# Designing a minibinder against a periplasmic heavy metal sensor

A site built from nonpolar helices, scattered charges and a proline-rich tail poses a mixed chemical problem. A binder must cover hydrocarbon, accommodate charged groups and engage a stretch of chain that offers few hydrogen-bond donors. Such a site, on a periplasmic heavy metal sensor from Elstera, was addressed with a helical minibinder of 90 residues.

Target sequence (possibly one domain of the protein): MVSVAGNLFLGGLLVGSELRRPPKPPFGPPEMMIEQLATRLSAADQAVLNGVMAEVRERFRTSRATIERAKAATADILAQEPLDLARLRQSVIEIDAQMQTVGKGITDSLVGSAEKLSPEGRAFVADLLRRPPPLPPR

Starting binder: MSAASRLLLIFLRIELTYIAFSEELSDEGVREALFDIEILINNVKRRGEDADEPREAYDQLEDALDSGDEEGAREAIRRAADFIYDKLRQ

Modelled complex:
């Protein structure tokens, strides 16, 4: 679970629960754009967006596992004697294809949740697409 | 850049920043960041853009993992996040 106890999707992201210690704010001061802007949304919109972030992190974790397995398969091909160049080429192509699908998963999660957002929630997402969030302080 | 790439970059930056600012940076956190930077490199290259900077950040992070250099790892991760910010503001 990426979200912290019923809070903002990026508030939860600020401090991923398994790595969390009470001490430092994970993204610096309150002017962190995404967290600060999300506090203006209703609790219902925040819950939807927190769910999107959790789904995206799980898709990312799954993609990492898949790509790691594909890389292991490529390593096995490289270790074979004689080296099968056609298999090697196909295995590298598969890795690249898997990397390309990561962005699609993010898009699918957001699109699948868009109907649950209020017009204000949808406008917030639209603003993220138009403008970069500010950098956190060091 | 496409909306899909923009969303990917936003998510990668959020995750990398979270990892870089965590109280303790585990080896698993570093490996998560390495994967994130690898995805970043792939996206940049697919768009025909120069990936030298995120490649250097990746190499720096890998070296930091191998040597147990926690502050070096955080610096490498912040370097990748800064690169993403610069891309997003273009």
């Amino acid at each position: 679970m990426v979200s912290v106890a019923g809070n903002l999707f990026l508030g939860g992201l600020l401090v991923g629960s398994e790595l969390r210690r009470p001490p430092k704010p994970p993204f610096g001061p309150p002017e962190m754009m995404i967290e600060q802007l999300a506090t203006r949304l209703s609790a219902a919109d925040q819950a939807v967006l927190n769910g999107v972030m959790a789904e995206v992190r799980e898709r990312f974790r799954t993609s990492r596992a898949t790509i790691e397995r594909a890389k292991a398969a490529t390593a096995d091909i490289l270790a074979q004697e004689p080296l099968d160049l056609a298999r090697l080429r196909q295995s590298v192509i598969e890795i690249d294809a898997q990397m390309q699908t990561v962005g699609k998963g993010i898009t699918d999660s957001l699109v699948g949740s868009a109907e649950k957002l209020s017009p204000e929630g949808r406008a917030f997402v639209a603003d993220l697409l138009r403008r970069p969030p500010p950098l956190p302080p060091r | 850049m496409s909306a899909a790439s923009r969303l990917l970059l936003i998510f990668l930056r959020i995750e990398l920043t979270y990892i870089a600012f965590s109280e303790e940076l585990s080896d698993e956190g570093v490996r998560e960041a390495l994967f994130d930077i690898e995805i970043l490199i792939n996206n940049v290259k697919r768009r025909g853009e120069d990936a030298d900077e995120p490649r250097e950040a990746y190499d720096q992070l890998e070296d930091a993992l191998d040597s147990g250099d926690e502050e070096g790892a955080r610096e490498a991760i912040r370097r990748a996040a800064d690169f993403i910010y610069d891309k997003l503001r273009q």

All structures were computed, and effects on binding were inferred from the modelled interfaces rather than measured. Each variant was made from, and compared with, the best design so far, called the reference. Changed residues belong to the binder, and their contact partners to the target.

## 1. E23M+D82N

Loop residue E23 had no steady contact, while D82 in helix 4 formed a salt bridge with target R138. Predicted affinity was lower for this variant. M23 only grazed target K24 and P25, and N82 grazed L135. A neutral amide cannot replace an ion pair, which may explain the decline.

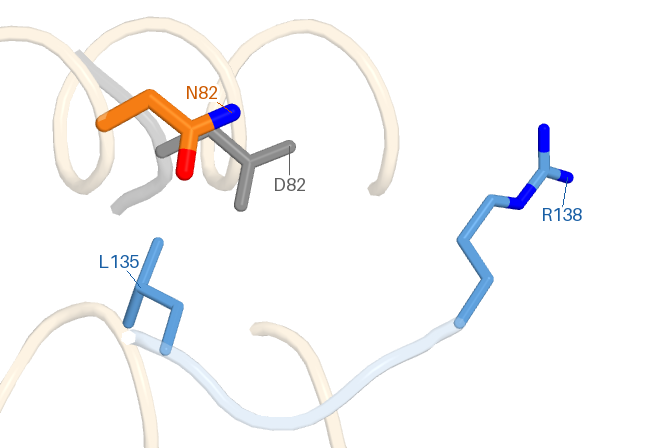
D82N beside target L135 and R138, with the old side chain gray, the new one orange and target residues blue. The close-ups each come from a single predicted structure, whose polar contacts are dashed; some don't hold up in repeat predictions, and the text doesn't count them.

## 2. N42L+Y85M

N42 in helix 2 lay against target M99, and Y85 in helix 4 against P132 and P134. The modelled interface deteriorated sharply. The binder shifted, with L42 still on M99 and M85 on P132 and L135. Aromatic rings stack well on prolines, so losing the tyrosine was a plausible cost.

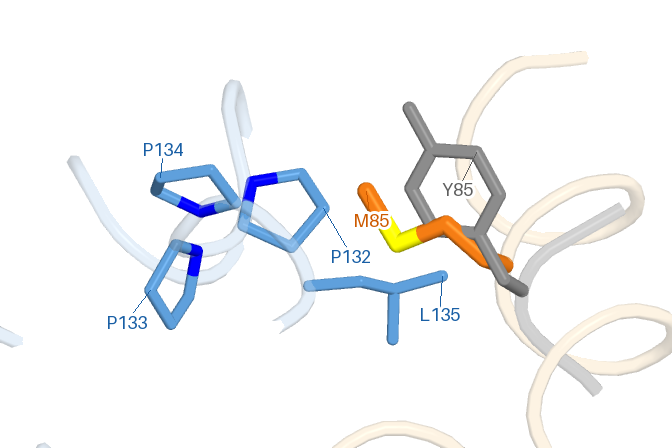
Y85M beside target P132 through L135.

## 3. R6Q+F21Y

In helix 1, R6 rested on target L129 and hydrogen-bonded to its backbone, while F21 contacted P136. Predicted affinity fell steeply. In a shifted pose, Y21 gained contacts and a hydrogen bond to the P136 backbone, but Q6 scarcely reached L129. Losing the arginine's hold may have outweighed those gains.

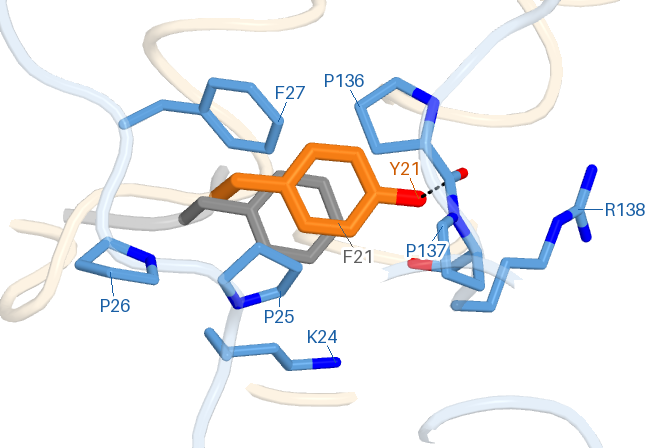
F21Y beside target P25 and P136 through R138.

## 4. F11L+R31K

F11 in helix 1 contacted target M53, V56, R57, F60 and I106, whereas R31 in helix 2 only brushed R64. The pair gave a much poorer modelled interface. The binder adopted a different pose, with L11 on M53 alone and K31 lacking a steady partner. Leucine was probably too small to span the patch.

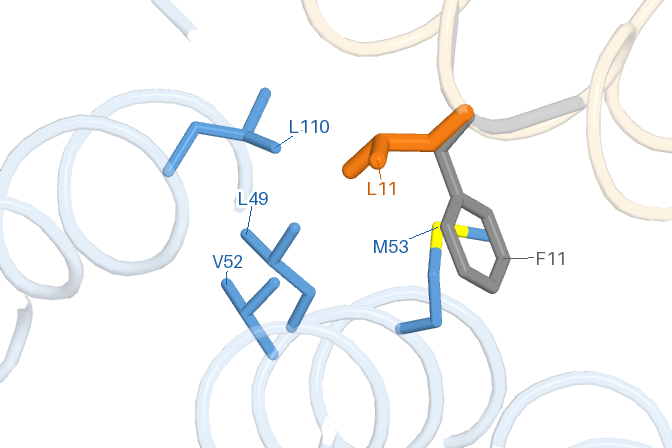
F11L near target V52, M53 and L110, with the old binder superimposed on the new pose.

## 5. F21Y+N42H

F21 lay on target P136, and N42 on M99. Predicted affinity was higher, and this variant became the reference. Y21 hydrogen-bonded to the P137 backbone, while H42 kept M99, reached Q100 and hydrogen-bonded to D96. Both rings offered polar groups to nearby acceptors, although their contributions could not be separated.

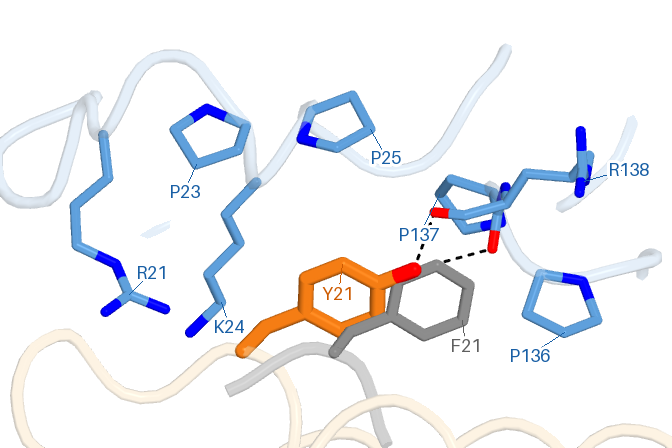
F21Y beside target P136, P137 and R138.

## 6. F11L+L88F

In the new reference, F11 contacted target M53, V56, F60 and I106, and L88 in helix 4 contacted P132. A large drop in predicted affinity followed. F88 kept P132, but L11 retained only M53 and I106. This second decline with F11L strengthened the inference that the patch needed a larger side chain.

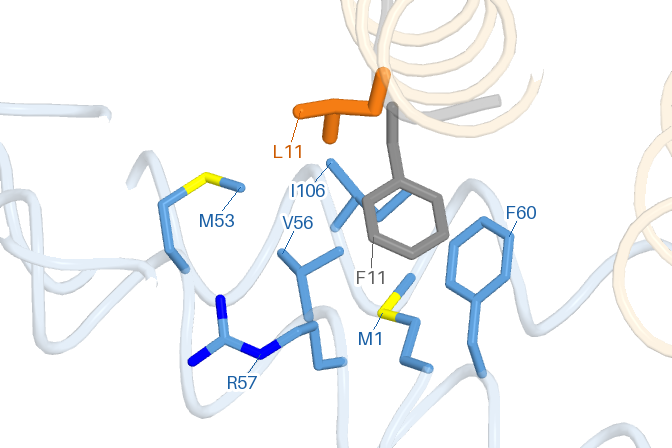
F11L among target M53, V56, F60 and I106.

## 7. R6Q+I39F

R6 held the backbone of target L129, and I39 in helix 2 sat on M99 and V102. The modelled interface deteriorated. Q6 touched L129 without the hydrogen bond. F39 added F60 and G103, but the binder shifted and its F11 lost target I106. Either the missing bond or the added bulk could have been responsible.

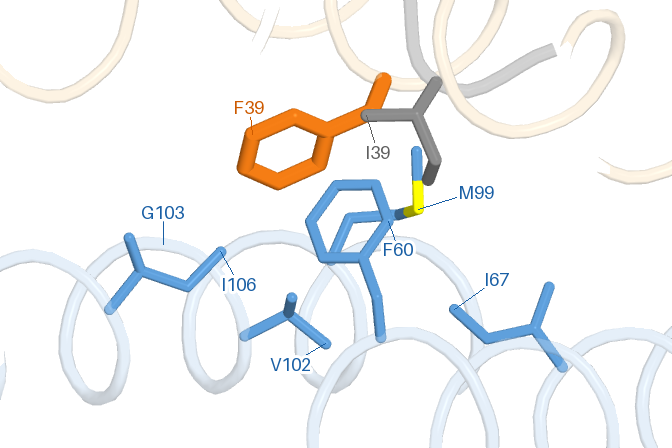
I39F among target F60, M99, V102 and G103.

## 8. I19F+E28R+Y85H+R89K

I19 in helix 1 had no steady partner, and E28 in helix 2 paired with target R64. Y85 covered P134 and L135, while nearby R89 grazed P132. Predicted affinity was far lower. The pose shifted, leaving F19 and R28 with glancing contacts, H85 with only L135 and K89 with none. Charge reversal opposite R64 was one likely cost among several.

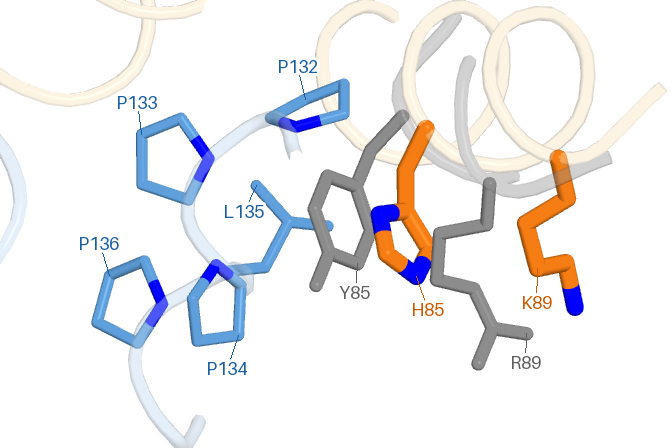
Y85H and R89K beside target P132 through P136.

## 9. R13K+R31I+R46L+Y85L

R13 in helix 1 hydrogen-bonded to the backbone of target P134, and R31 brushed R64. R46 in helix 2 lay on Q100, and Y85 on P134 and L135. Together the changes greatly weakened the modelled interface. Of the new residues, only L85 made steady contact, with P133. The binder shifted and its E28 lost the bridge to target R64, so the damage appeared widely distributed.

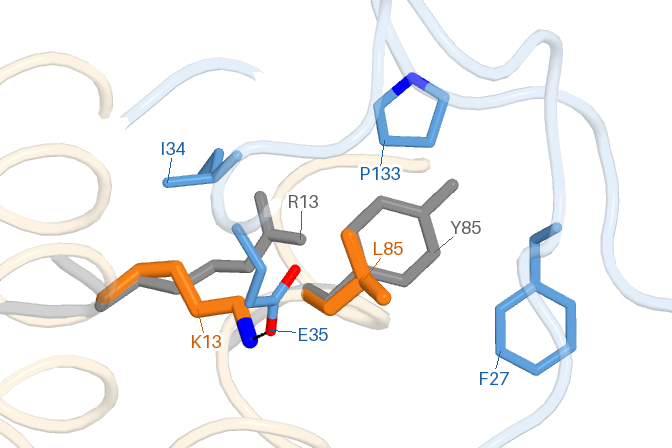
Y85L and R13K near target I34, E35 and P133, with the old binder superimposed on the new pose.

## 10. I14K+R46F

I14 in helix 1 rested on target I34, and R46 on Q100. Predicted affinity dropped substantially. F46 kept Q100, while K14, in a shifted pose, contacted E31 and paired with E35. The new salt bridge may have been poor compensation for lost nonpolar packing.

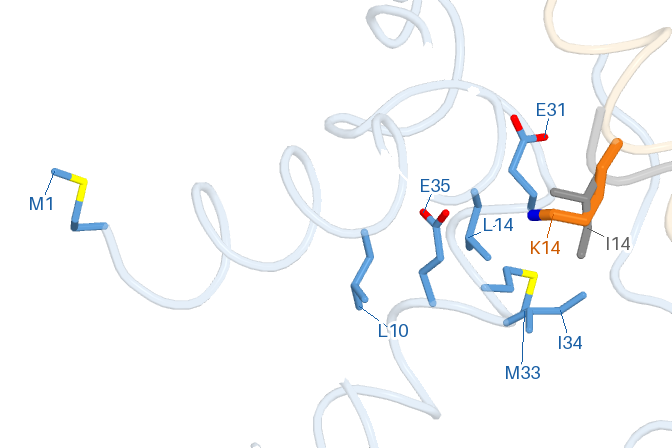
I14K beside target E31, I34 and E35.

## 11. R13Y+S22A

R13 bonded to the backbone of target P134, whereas loop residue S22 had no steady contact. Predicted affinity was essentially unchanged, and the reference was retained. The pose shifted, with Y13 on P133 and A22 still unengaged. Ring packing may have offset the lost hydrogen bond.

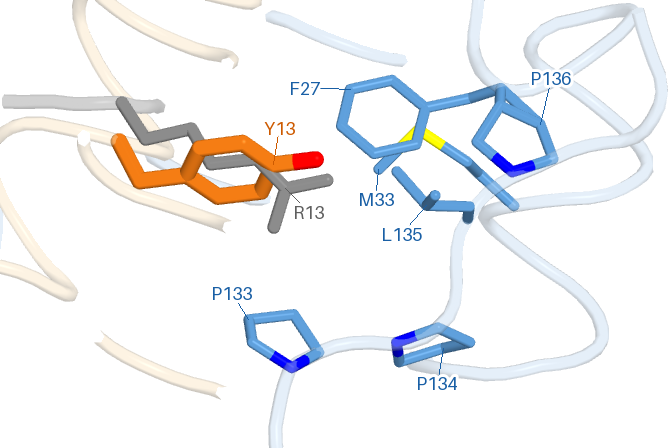
R13Y beside target P133 through P136.

## 12. R31K+R46L

R31 grazed target R64, and R46 lay against Q100. This variant had lower predicted affinity. K31 and L46 kept the same partners despite a shift in pose, so the contacts did not explain the result.

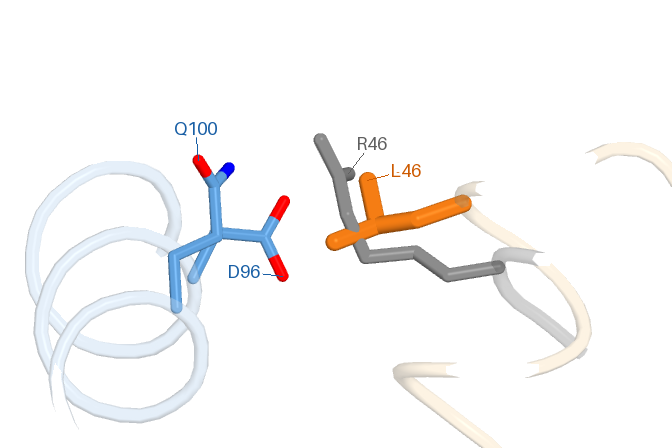
R46L beside target D96 and Q100.

## 13. L7R+L8R

In helix 1, L7 contacted target L110 and L129, and L8 contacted F60 and I106. The modelled interface deteriorated severely. The binder shifted: R7 kept L129 and hydrogen-bonded to T107, while R8 bonded to the V102 backbone. These bonds probably could not repay the cost of placing two charges against nonpolar surface.

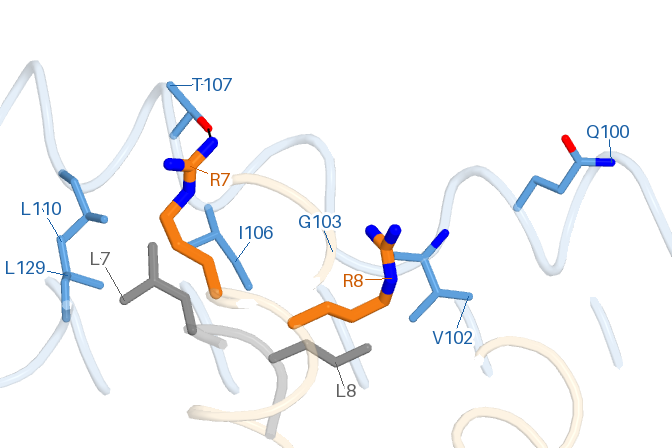
L7R and L8R near target V102, I106, T107, L110 and L129.

## 14. L7I+I10T+Y18R+R78L

In helix 1, L7 lay on target L110 and L129, I10 lay on L128, and Y18 grazed K24. R78 in helix 4 brushed R138. The modelled interface improved, making this variant the reference. After a shift in pose, I7 added T107, T10 contacted L129, and L78 grazed L135. R18 lay against E31 and, despite their like charges, R57. Closer packing or removing a positive charge near R138 may have helped, but no change was isolated.

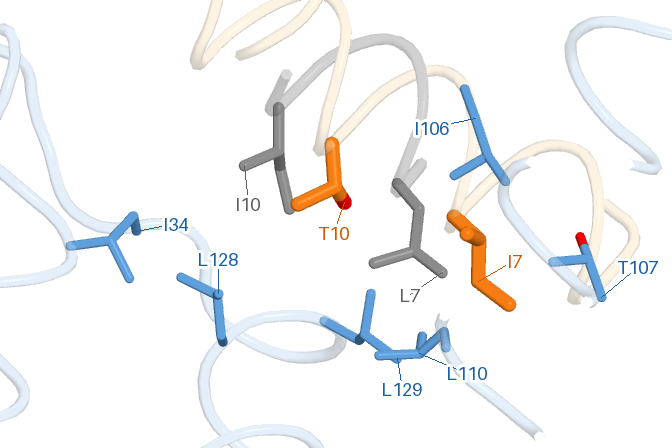
L7I and I10T near target T107, L110, L128 and L129.

## 15. R13Y+D36M

R13 now bonded to the backbone of target P133, and D36 in helix 2 made slight contact with F60. Predicted affinity rose, and both changes were carried forward. Y13 contacted P30, P132 and L135 and hydrogen-bonded to the P133 and L135 backbones. M36 settled on F60, a more natural partner for methionine than for aspartate. Since R13Y had appeared in a neutral variant, the gain may have depended on D36M or the altered reference.

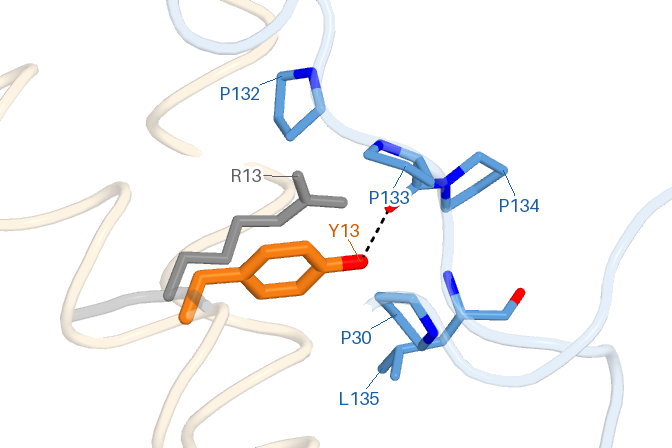
R13Y among target P30, P132, P133 and L135.

## 16. F11W+T17Y

F11 contacted target V52, M53, V56, I106 and L110, while T17 in helix 1 lay on P30 and L135. Predicted affinity declined. W11 exchanged V52 for F60, and Y17 exchanged P30 for M33. Binder L12 and E15 both lost target F60, suggesting that the larger rings disturbed neighbouring packing.

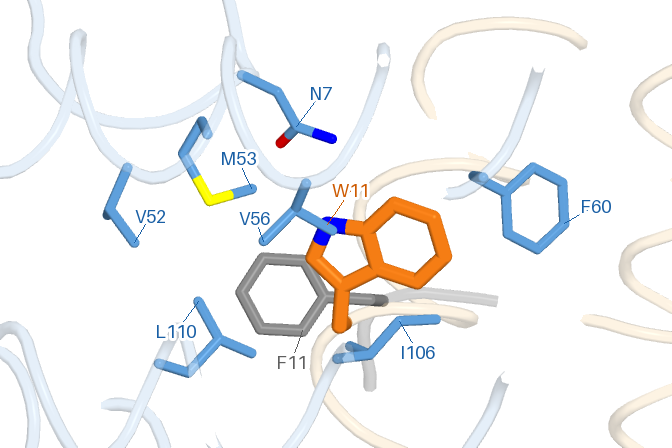
F11W among target V52, M53, V56, F60, I106 and L110.

## 17. T17Y+L88E

T17 contacted target P30 and L135, and L88 contacted P132. The result was a poorer modelled interface. Y17 touched only M33, E88 stayed on P132, and binder L78 lost target L135. Tyrosine may again have been too bulky, although a carboxylate against proline could also have contributed.

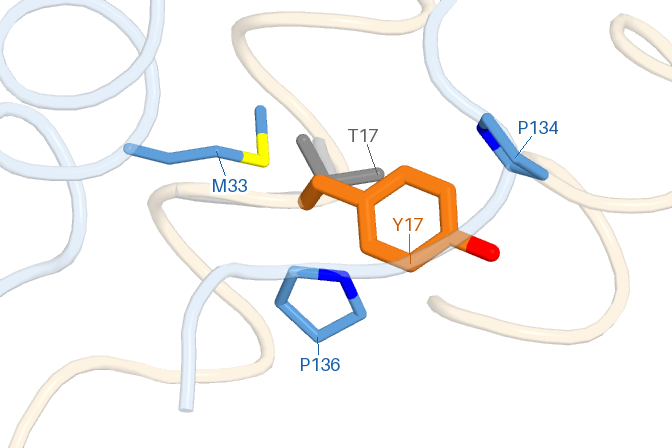
T17Y near target M33, P134 and P136, with the old binder superimposed on the new pose.

## What the target wants from a binder

Variant 15 was the best design, with a confidently modelled interface and much higher predicted affinity than the start. It carried L7I+I10T+R13Y+Y18R+F21Y+D36M+N42H+R78L.

Final binder: MSAASRILLTFLYIELTRIAYSEELSDEGVREALFMIEILIHNVKRRGEDADEPREAYDQLEDALDSGDEEGAREAILRAADFIYDKLRQ

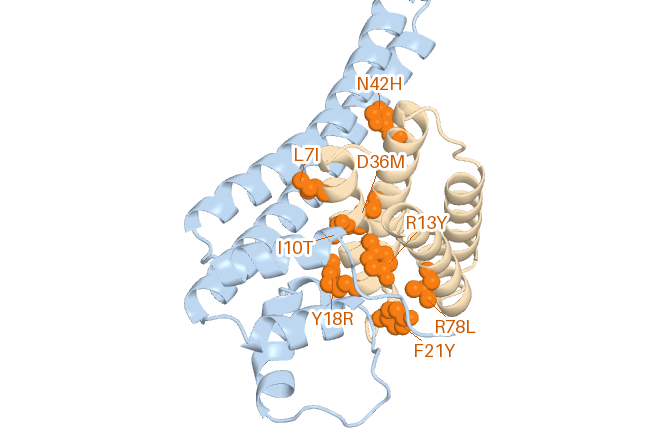
The final complex, with the target pale blue, the binder pale orange and side chains differing from the start as orange spheres.

The predictions favored a nonpolar core on the target's helices. Binder I7, L8, F11 and I14 supplied it from helix 1, with phenylalanine at position 11 spanning target M53, V56 and I106. Binder F35, M36 and I39 extended it across target F60, M99 and V102. Along the proline-rich tail, the favored design placed tyrosines at binder positions 13, 21 and 85, with a small threonine at 17.

Polar groups were favored where they had specific partners. Binder R6 bonded to the target L129 backbone, H42 to D96 and R46 to Q100. Binder E15, E28, E38 and D82 paired with target R57, R64, K71 and R138, respectively.

The predictions disfavored variants with positive charges at binder positions 7, 8 or 14, leucine or tryptophan at 11, tyrosine at 17, or replacements of R6, E28, R46, D82 or Y85. Because changes were always combined, these preferences remain inferences, best supported where they recurred with different companion changes.